Substitutions in an antibody Fv directed at an acyl carrier protein

The target was an acyl carrier protein from Micromonosporaceae.

Target sequence (residues cited without a prefix): MTLDDELYDDVTTLLANHCAVDPARVGPTTQLFDELGLDSLDLIGMAQALQSKYSVALDNEGIAEIRTVGDVVAFVRRRMSDRVAGAGAGESTVLER

Starting Fv (heavy chain H: and light chain L:, each numbered sequentially): VH: EVQLVESGPGLVQPSQSLSITCTVSGFSLEEGSIHWVRQSPGKGLEWLGVIFVTGRIKYNAAFISRLSITKDNSKSQVFFKMNSLQPNDTAVYYCDRSDDDILGMDYWGQGTLVTVSA VL: DVLMTQSPLSLPVSLGDQASISCRSSQTVVSAYGNIYLEWYLQKPGQSPKLLIYKGSNRFYGVPDRFSGSGSGTDFTLKISRVEAEDLGVYYCFQSFHSPYTFGGGTKLEIK

Predicted structure:
């Protein structure tokens, strides 16, 4: 199982358990608003859950560009890659001074 | 500890309504969704519907015309109402929890037997 | 509706035997990315059903490793490597992929 498969599973689970969406309706090009009937509060709630689970920051401008289920997966995957790249580069705590 | 307890009428006359209360403890209705399932000799286990943490509801289409699920988060209670009962609605009715981290109905109530007179 | 067909309906065993229970769905319960929306439950006599396996193959907390789930697409199997007395009861598969969510008809595991 790849990282994308795991992310897709988690997004599908959030849609199913919090937004009343059948898993069978979920594909990578599925429109969150037009097809699944989500509103912006649903998307914000999903983003908060994904931030907590994957320990990533999902910025408001990135969230605003999300339209499809695949967009959510790609956004989280990118933020996870940014976190790992920072850690792999010897990330240190930087105090604002 | 997580517990769910169904409280229902036991005996119901044909064409009457059934009301069951599911009282939960050990978790918040803002943290877990509640499914309703019944079990009968003729039909086995049947999924009837779910009320999600958000208050959104999904009904089994076969029951949607006569079934209503609601909840009161502050009382830790979920309410099940089914209209127009017939003898083949005789079953044990369960409420059960769905966990966000584990796809599945991980905690079940003990069930309440509802008998509809023939 | 997705029809879940279990076989056998009754499975008589001796303690210590391996047991194998089949569940077949009339439509796939697996997503395009391979995520499996198939669960197994055990109902012991006089008890409510209890979750054994979720996502096709994951054991729920506290379930012994003699239980294993496998399969994909429409064809799923629950195996018990060495049956113990506490394993006796009725096993149900369940799909949560396509509403209405549906159970199999059950397989009764019982002593020969």
């Amino acid at each position: 199982m790849t990282l994308d498969d795991e992310l897709y599973d988690d997004v599908t689970t959030l849609l199913a358990n919090h937004c009343a969406v059948d898993p069978a309706r979920v594909g990578p090009t599925t429109q969150l608003f037009d097809e699944l009937g989500l509103d912006s509060l649903d998307l914000i709630g999903m983003a908060q859950a994904l931030q907590s689970k994957y320990s990533v920051a999902l910025d408001n401008e990135g969230i605003a560009e999300i339209r499809t289920v695949g967009d959510v997966v790609a956004f989280v995957r990118r933020r996870m890659s940014d976190r790992v790249a920072g850690a792999g580069a010897g990330e240190s705590t930087v105090l604002e001074r | 500890e997580v517990q769910l307890v169904e409280s229902g009428p036991g005996l119901v006359q044909p064409s009457q309504s059934l009301s069951i209360t599911c009282t939960v403890s050990g978790f918040s209705l803002e943290e877990g969704s509640i499914h309703w399932v019944r079990q009968s000799p003729g039909k086995g286990l049947e999924w009837l519907g779910v009320i999600f943490v958000t208050g959104r509801i999904k009904y089994n289409a076969a029951f949607i015309s006569r079934l209503s699920i609601t909840k009161d988060n502050s009382k830790s209670q979920v309410f099940f109402k089914m209209n127009s009962l017939q003898p083949n609605d005789t079953a044990v009715y369960y409420c059960d929890r769905s966990d966000d981290d584990i796809l599945g109905m991980d905690y079940w109530g003990q069930g309440t037997l509802v008998t509809v007179s023939a | 509706d997705v029809l879940m067909t279990q076989s056998p309906l009754s499975l008589p065993v001796s303690l210590g035997d391996q047991a194998s229970i089949s569940c077949r769905s009339s439509q796939t319960v697996v997503s395009a990315y391979g995520n499996i929306y198939l669960e197994w439950y055990l109902q012991k006599p006089g008890q409510s059903p209890k979750l054994l396996i979720y996502k096709g193959s994951n054991r729920f907390y506290g379930v012994p490793d003699r239980f294993s789930g496998s399969g994909s697409g429409t064809d799923f199997t629950l195996k018990i490597s060495r049956v113990e007395a506490e394993d006796l009861g009725v096993y149900y598969c369940f799909q949560s992929f396509h509403s209405p969510y549906t159970f199999g008809g059950g397989t009764k595991l019982e002593i020969k």

All structures and changes in binding described here came from computational prediction, and none was observed experimentally.

The first trial, L:Y37N in CDR-L1, gave a much lower predicted affinity than the starting design, which remained the parent sequence. The tyrosine had rested against T12 and P23, and the asparagine variant could not be placed reliably on the target. A short amide probably could not span the surface covered by the ring.

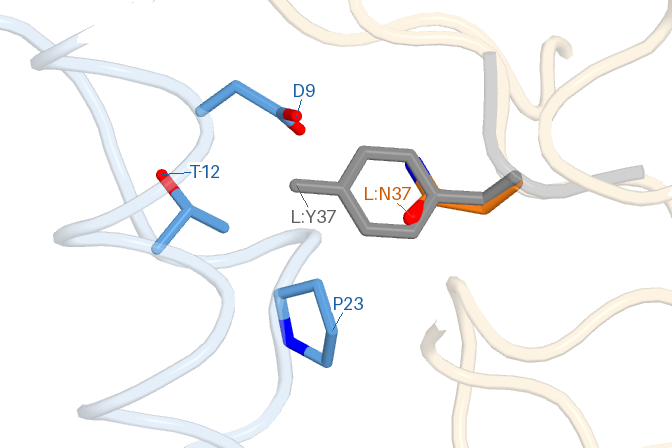
L:Y37N near D9, T12 and P23, with the old side chain in gray, the new one in orange and target residues in blue. Each close-up shows one of several predicted models, with close polar atoms joined by dashes; only those that persist from model to model count as bonds in the text.

With L:F97N in CDR-L3, predicted affinity was far lower. The phenylalanine had packed against P23 and A24 while its backbone hydrogen-bonded to that of A24. No dependable pose emerged for the variant, but a small polar group would plausibly be a poor partner for these nonpolar residues.

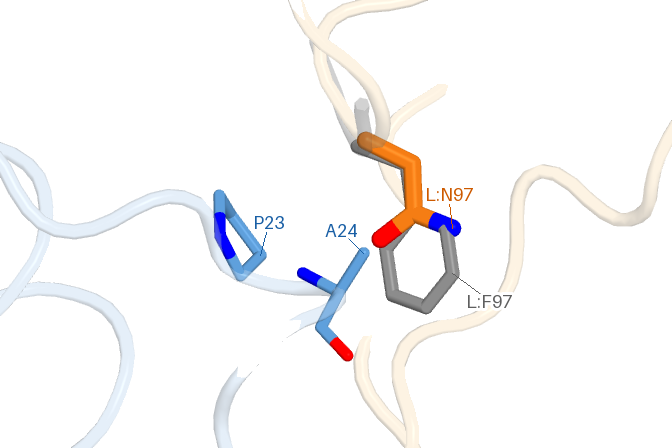
L:F97N beside P23 and A24, with the variant superimposed on the parent pose.

L:F97L, at the same position, also lowered predicted affinity greatly. Leucine preserved the hydrophobic character of the side chain facing P23 and A24, yet the binding geometry became uncertain. Hydrophobicity alone therefore seemed insufficient, and the size or flat face of the ring may have mattered.

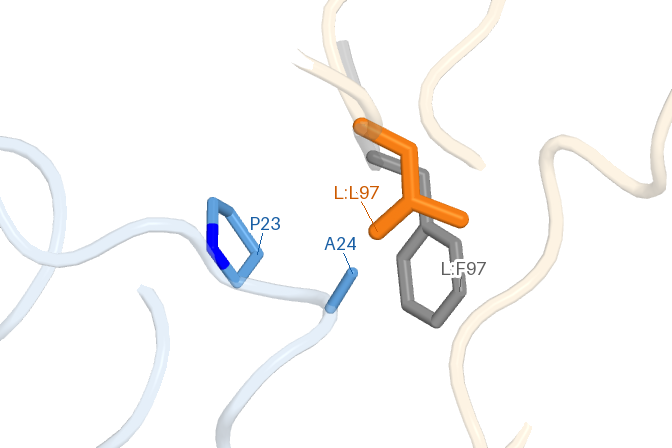
L:F97L with target residues P23 and A24.

In CDR-H3, H:D100Y led to lower predicted affinity. The aspartate had lain against H18 and formed a hydrogen bond with it. The variant's contacts could not be established, although a bulky, neutral ring seemed unlikely to reproduce the pairing of a carboxylate with histidine.

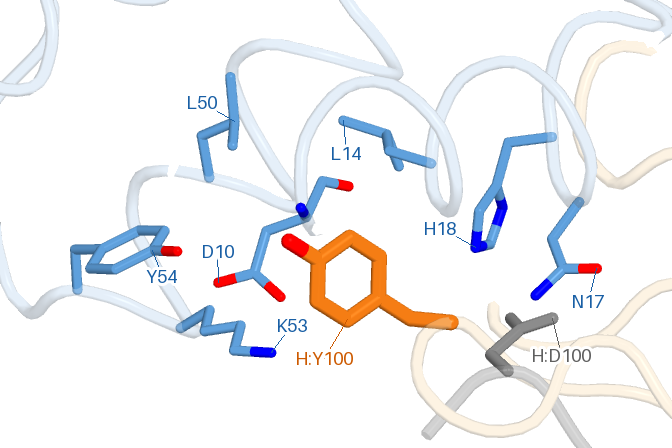
H:D100Y with D10, L14, N17, H18, L50, K53 and Y54 of the target.

The next trial combined L:S31A, L:Y37L and L:Y101H, and predicted affinity was much lower. In the parent sequence, L:S31 had no stable contact, L:Y37 met T12 and P23, and L:Y101 hydrogen-bonded to D22. Losing either tyrosine could have been responsible, but the variant had no reliable pose and the effects could not be separated.

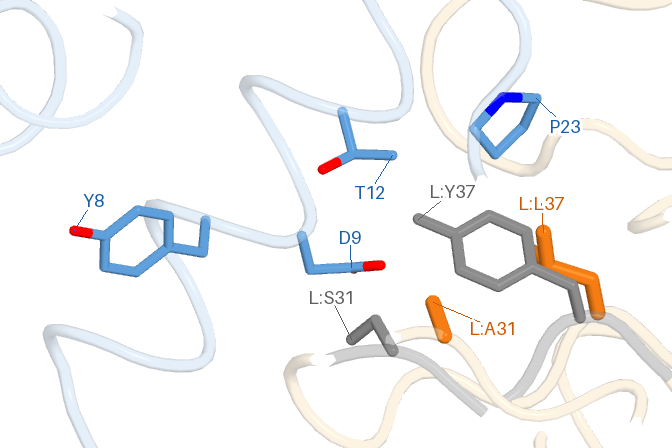
L:Y37L and L:S31A near Y8, D9, T12 and P23.

Together, H:F52L, H:R56I and L:S31G left predicted affinity about the same. In CDR-H2, H:F52 had covered A16, N17 and A20, while H:R56 had contacted C19 and A20 and formed a salt bridge with D42. The variant bound in a different modelled pose, where H:L52 grazed E6, L:G31 grazed D5 and H:I56 had no lasting partner. The result thus did not show that the original contacts were dispensable, and the parent sequence was kept.

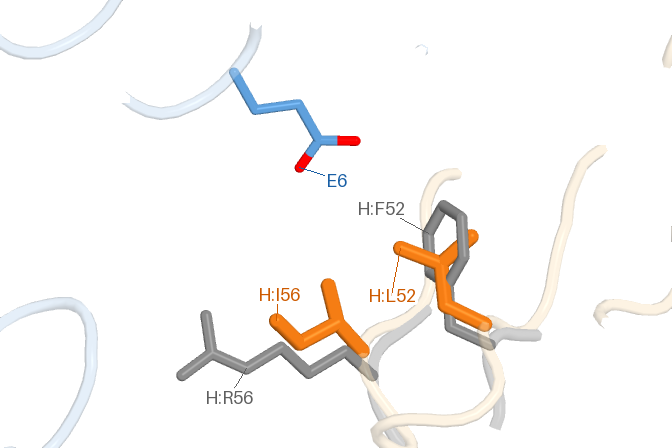
H:R56I and H:F52L with target residue E6, the old binder being superimposed on the new pose.

Predicted affinity was higher with H:R56K, and this variant became the parent sequence. Lysine retained the salt bridge with D42 and the packing against C19, but lacked the arginine's hydrogen bond to the C19 backbone and its contact with A20. A slimmer cation may have fitted more easily, though the contacts themselves did not explain the gain.

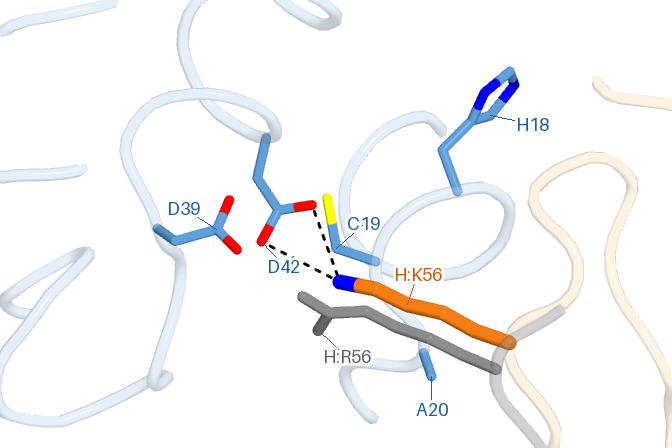
H:R56K among H18, C19, A20, D39 and D42.

L:N35D in CDR-L1 produced a far lower predicted affinity. The asparagine had sat against D9, and the variant could not be positioned with confidence. Because aspartate has nearly the same shape as asparagine, repulsion between the new carboxylate and D9 was the likeliest cause.

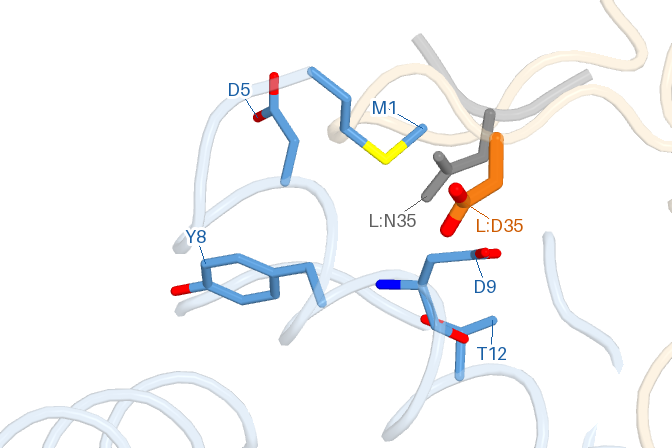
L:N35D with M1, D5, Y8, D9 and T12, the variant being overlaid on the parent pose.

The substitution H:F52Y raised predicted affinity and was carried forward alongside H:R56K. Phenylalanine had contacted A16, N17 and A20, whereas tyrosine contacted N17 and A20. The aromatic ring was preserved, and its hydroxyl may have suited a partly polar environment, but no new interaction accounted for the improvement.

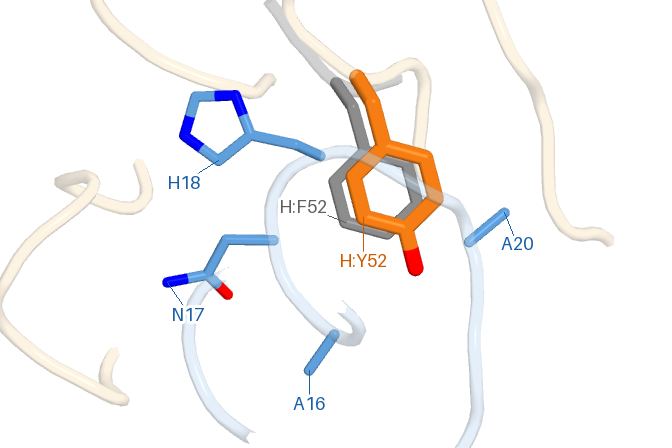
H:F52Y beside A16, N17, H18 and A20.

Lower predicted affinity followed H:L103T in CDR-H3. Leucine had packed against T13, while threonine made no persistent contact with the target. The longer nonpolar side chain was probably needed to reach this part of the helix.

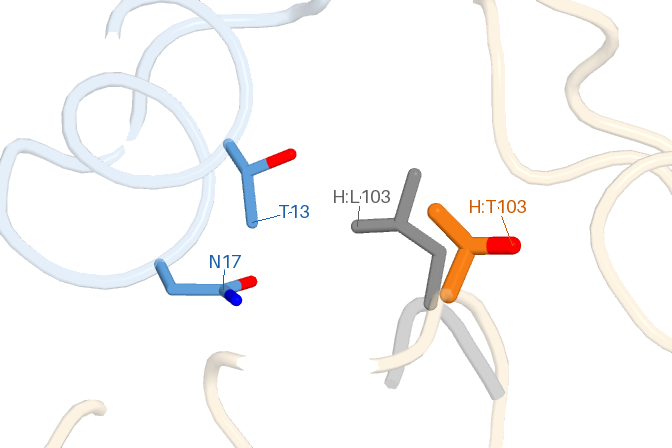
H:L103T with T13 and N17.

A trial combining H:S98T, H:D99S and L:H98Q gave higher predicted affinity, and all three entered the parent sequence. H:T98 lightly touched N17, where serine had made no stable contact, and H:S99 formed a backbone hydrogen bond with N17, which the aspartate had only brushed. L:Q98 lay against A24 as the histidine had, and the neighbouring L:S99 gained a hydrogen bond to D22. The added bonds, or the removal of a negative charge near an acidic target, may have helped, but no single substitution could be credited.

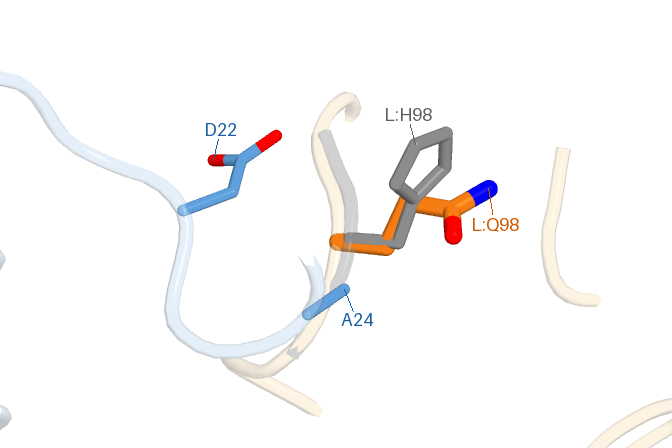
L:H98Q near D22 and A24.

H:T54D in CDR-H2 lowered predicted affinity. Threonine had packed against H18 and hydrogen-bonded to its backbone. Aspartate lost these interactions and brought a negative charge close to D42, and the adjacent H:V53 also lost contact with H18. Both repulsion and the missing hydroxyl probably contributed.

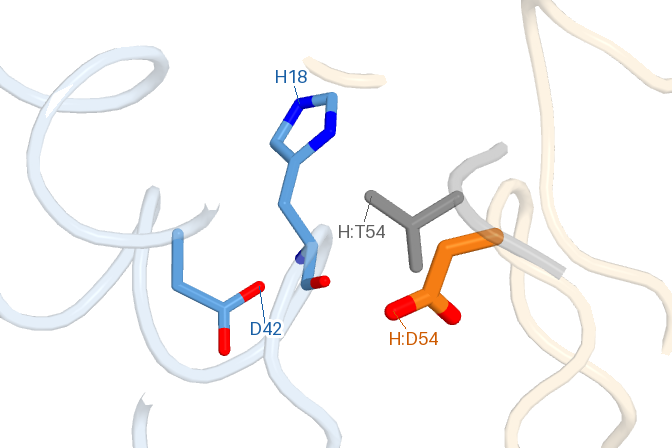
H:T54D with H18 and D42.

For H:D100S, predicted affinity was lower than that of the parent sequence. Aspartate had contacted and hydrogen-bonded to H18, and by this stage it also made a backbone hydrogen bond with N17. Serine only skimmed T13 and N17. Taken with the tyrosine result, this suggested that a hydroxyl, on either a small or a large side chain, could not replace the carboxylate.

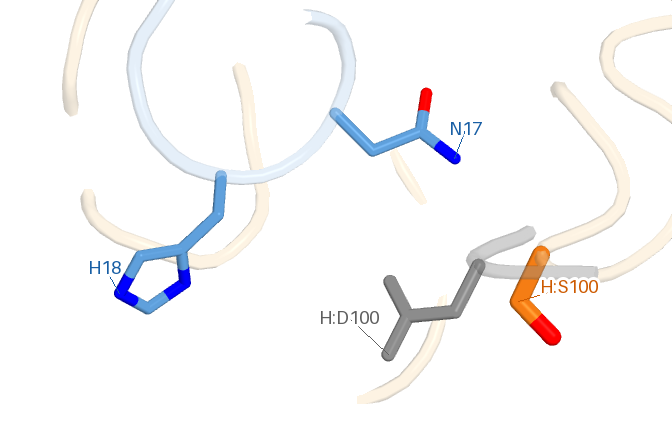
H:D100S beside N17 and H18.

Introducing L:F97P made predicted affinity much lower. Proline kept the backbone hydrogen bond and packing with A24, but the contact with P23 disappeared, as did that between L:Q98 and A24. Since asparagine, leucine and proline had all fared badly, the aromatic ring against P23 appeared important, and the backbone bond alone seemed insufficient.

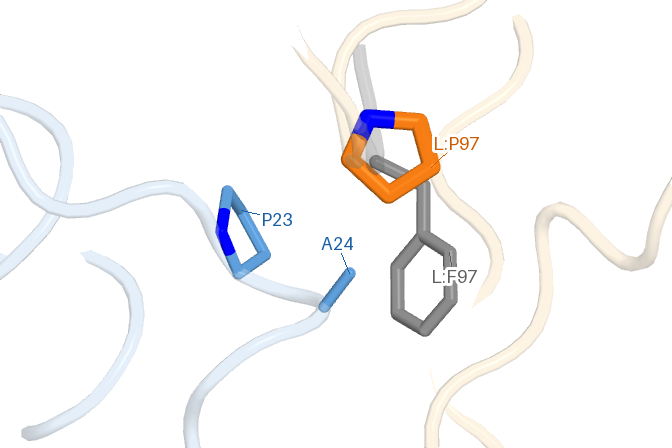
L:F97P next to P23 and A24.

Predicted affinity was essentially unchanged by L:K55R in CDR-L2, which was not retained. Arginine preserved the lysine's salt bridge with D9 and added a hydrogen bond to T13, while L:Y101 ceased to pack against D22. These changes may have offset each other, and either cation seemed an adequate partner for D9.

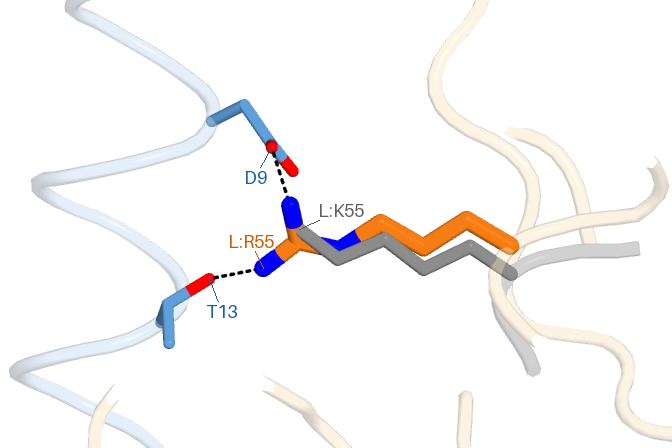
L:K55R with D9 and T13.

The H:K58A variant, altered in CDR-H2, had lower predicted affinity. Lysine had lain along A20, hydrogen-bonded to its backbone and formed a salt bridge with D22. Alanine maintained none of these, and L:S99 also lost a hydrogen bond to D22. Both length and positive charge probably suited lysine to this target loop.

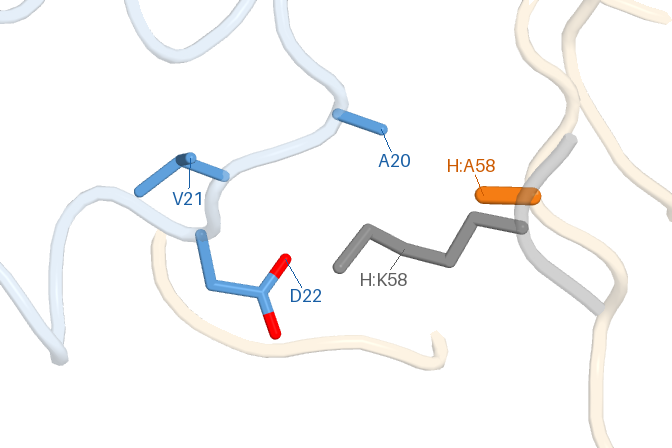
H:K58A near A20, V21 and D22.

H:S99T in CDR-H3 gave higher predicted affinity and was adopted into the parent sequence. Threonine made only marginal contact with N17 and lacked the serine's backbone hydrogen bond to it. However, H:D100 gained packing against T13 and a hydrogen bond to N17. The benefit may therefore have been indirect, with the branched side chain adjusting the loop so that its neighbour fitted better.

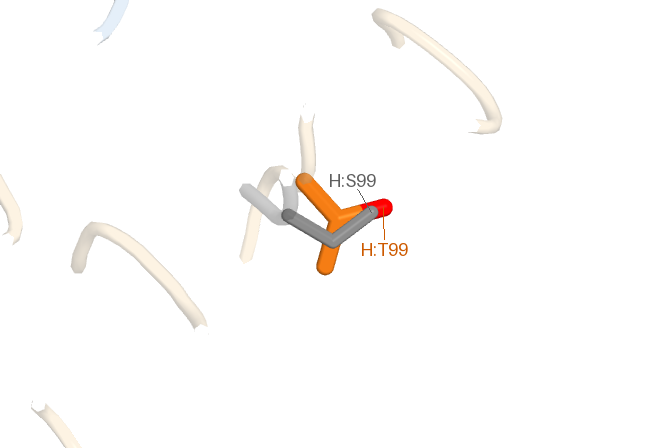
H:S99T, with no target residue near enough to be drawn.

With H:T54A, predicted affinity was lower. Alanine retained only a glancing contact with H18 in place of the threonine's packing and hydrogen bond to the backbone, and a new backbone hydrogen bond between H:T99 and N17 did not compensate. As alanine is uncharged, the loss of the H18 interactions offered a common explanation for this result and that of H:T54D.

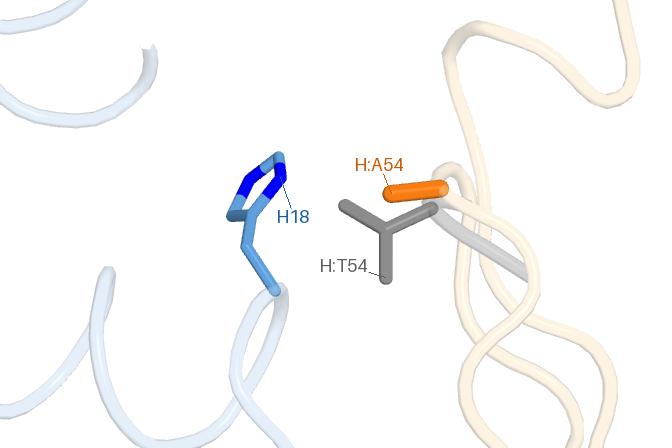
H:T54A beside H18.

The best design overall was the parent sequence established by H:S99T. Relative to the start it carried H:F52Y, H:R56K, H:S98T, H:D99T (by way of serine) and L:H98Q. Its predicted affinity was much higher than that of the starting design, and its interface was modelled with confidence.

Final sequence: VH: EVQLVESGPGLVQPSQSLSITCTVSGFSLEEGSIHWVRQSPGKGLEWLGVIYVTGKIKYNAAFISRLSITKDNSKSQVFFKMNSLQPNDTAVYYCDRTTDDILGMDYWGQGTLVTVSA VL: DVLMTQSPLSLPVSLGDQASISCRSSQTVVSAYGNIYLEWYLQKPGQSPKLLIYKGSNRFYGVPDRFSGSGSGTDFTLKISRVEAEDLGVYYCFQSFQSPYTFGGGTKLEIK

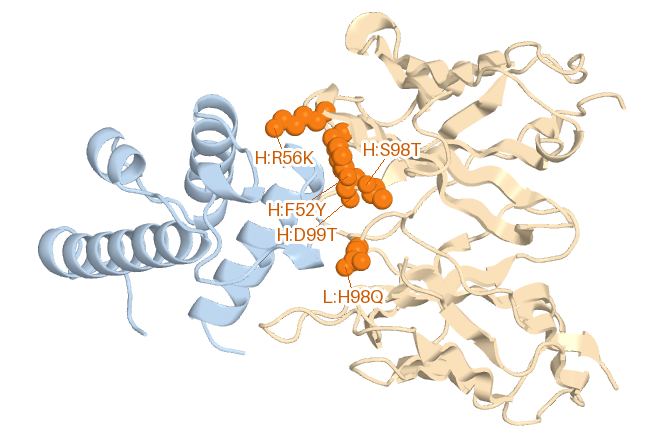
The final complex, with the target in pale blue, the binder in pale orange and side chains that differ from the start as orange spheres.

Overall, the predictions favored aromatic light-chain residues around P23. The clearest case was phenylalanine at L:97, against P23 and A24, followed by tyrosine at L:37. L:Y33 against Y8 and P28, and L:Y101 against D22, also belonged to the final interface, although neither was varied alone. The target's acidic residues were matched by cations, with lysine or arginine at L:55 for D9, lysine at H:58 for D22, and lysine in preference to arginine at H:56 for D42.

Along the helix bearing T13, N17 and H18, the predictions favored threonine at H:54 for the H18 backbone, aspartate at H:100 for hydrogen bonds to N17 and H18, leucine at H:103 to reach T13, and tyrosine at H:52 over N17 and A20. Threonine was preferred to serine at H:99, apparently as support for the loop. They disfavored new carboxylates close to D9 or D42, non-aromatic replacements for the rings at P23, a bulky ring at H:100, and shorter side chains at H:54, H:58, H:100 and H:103.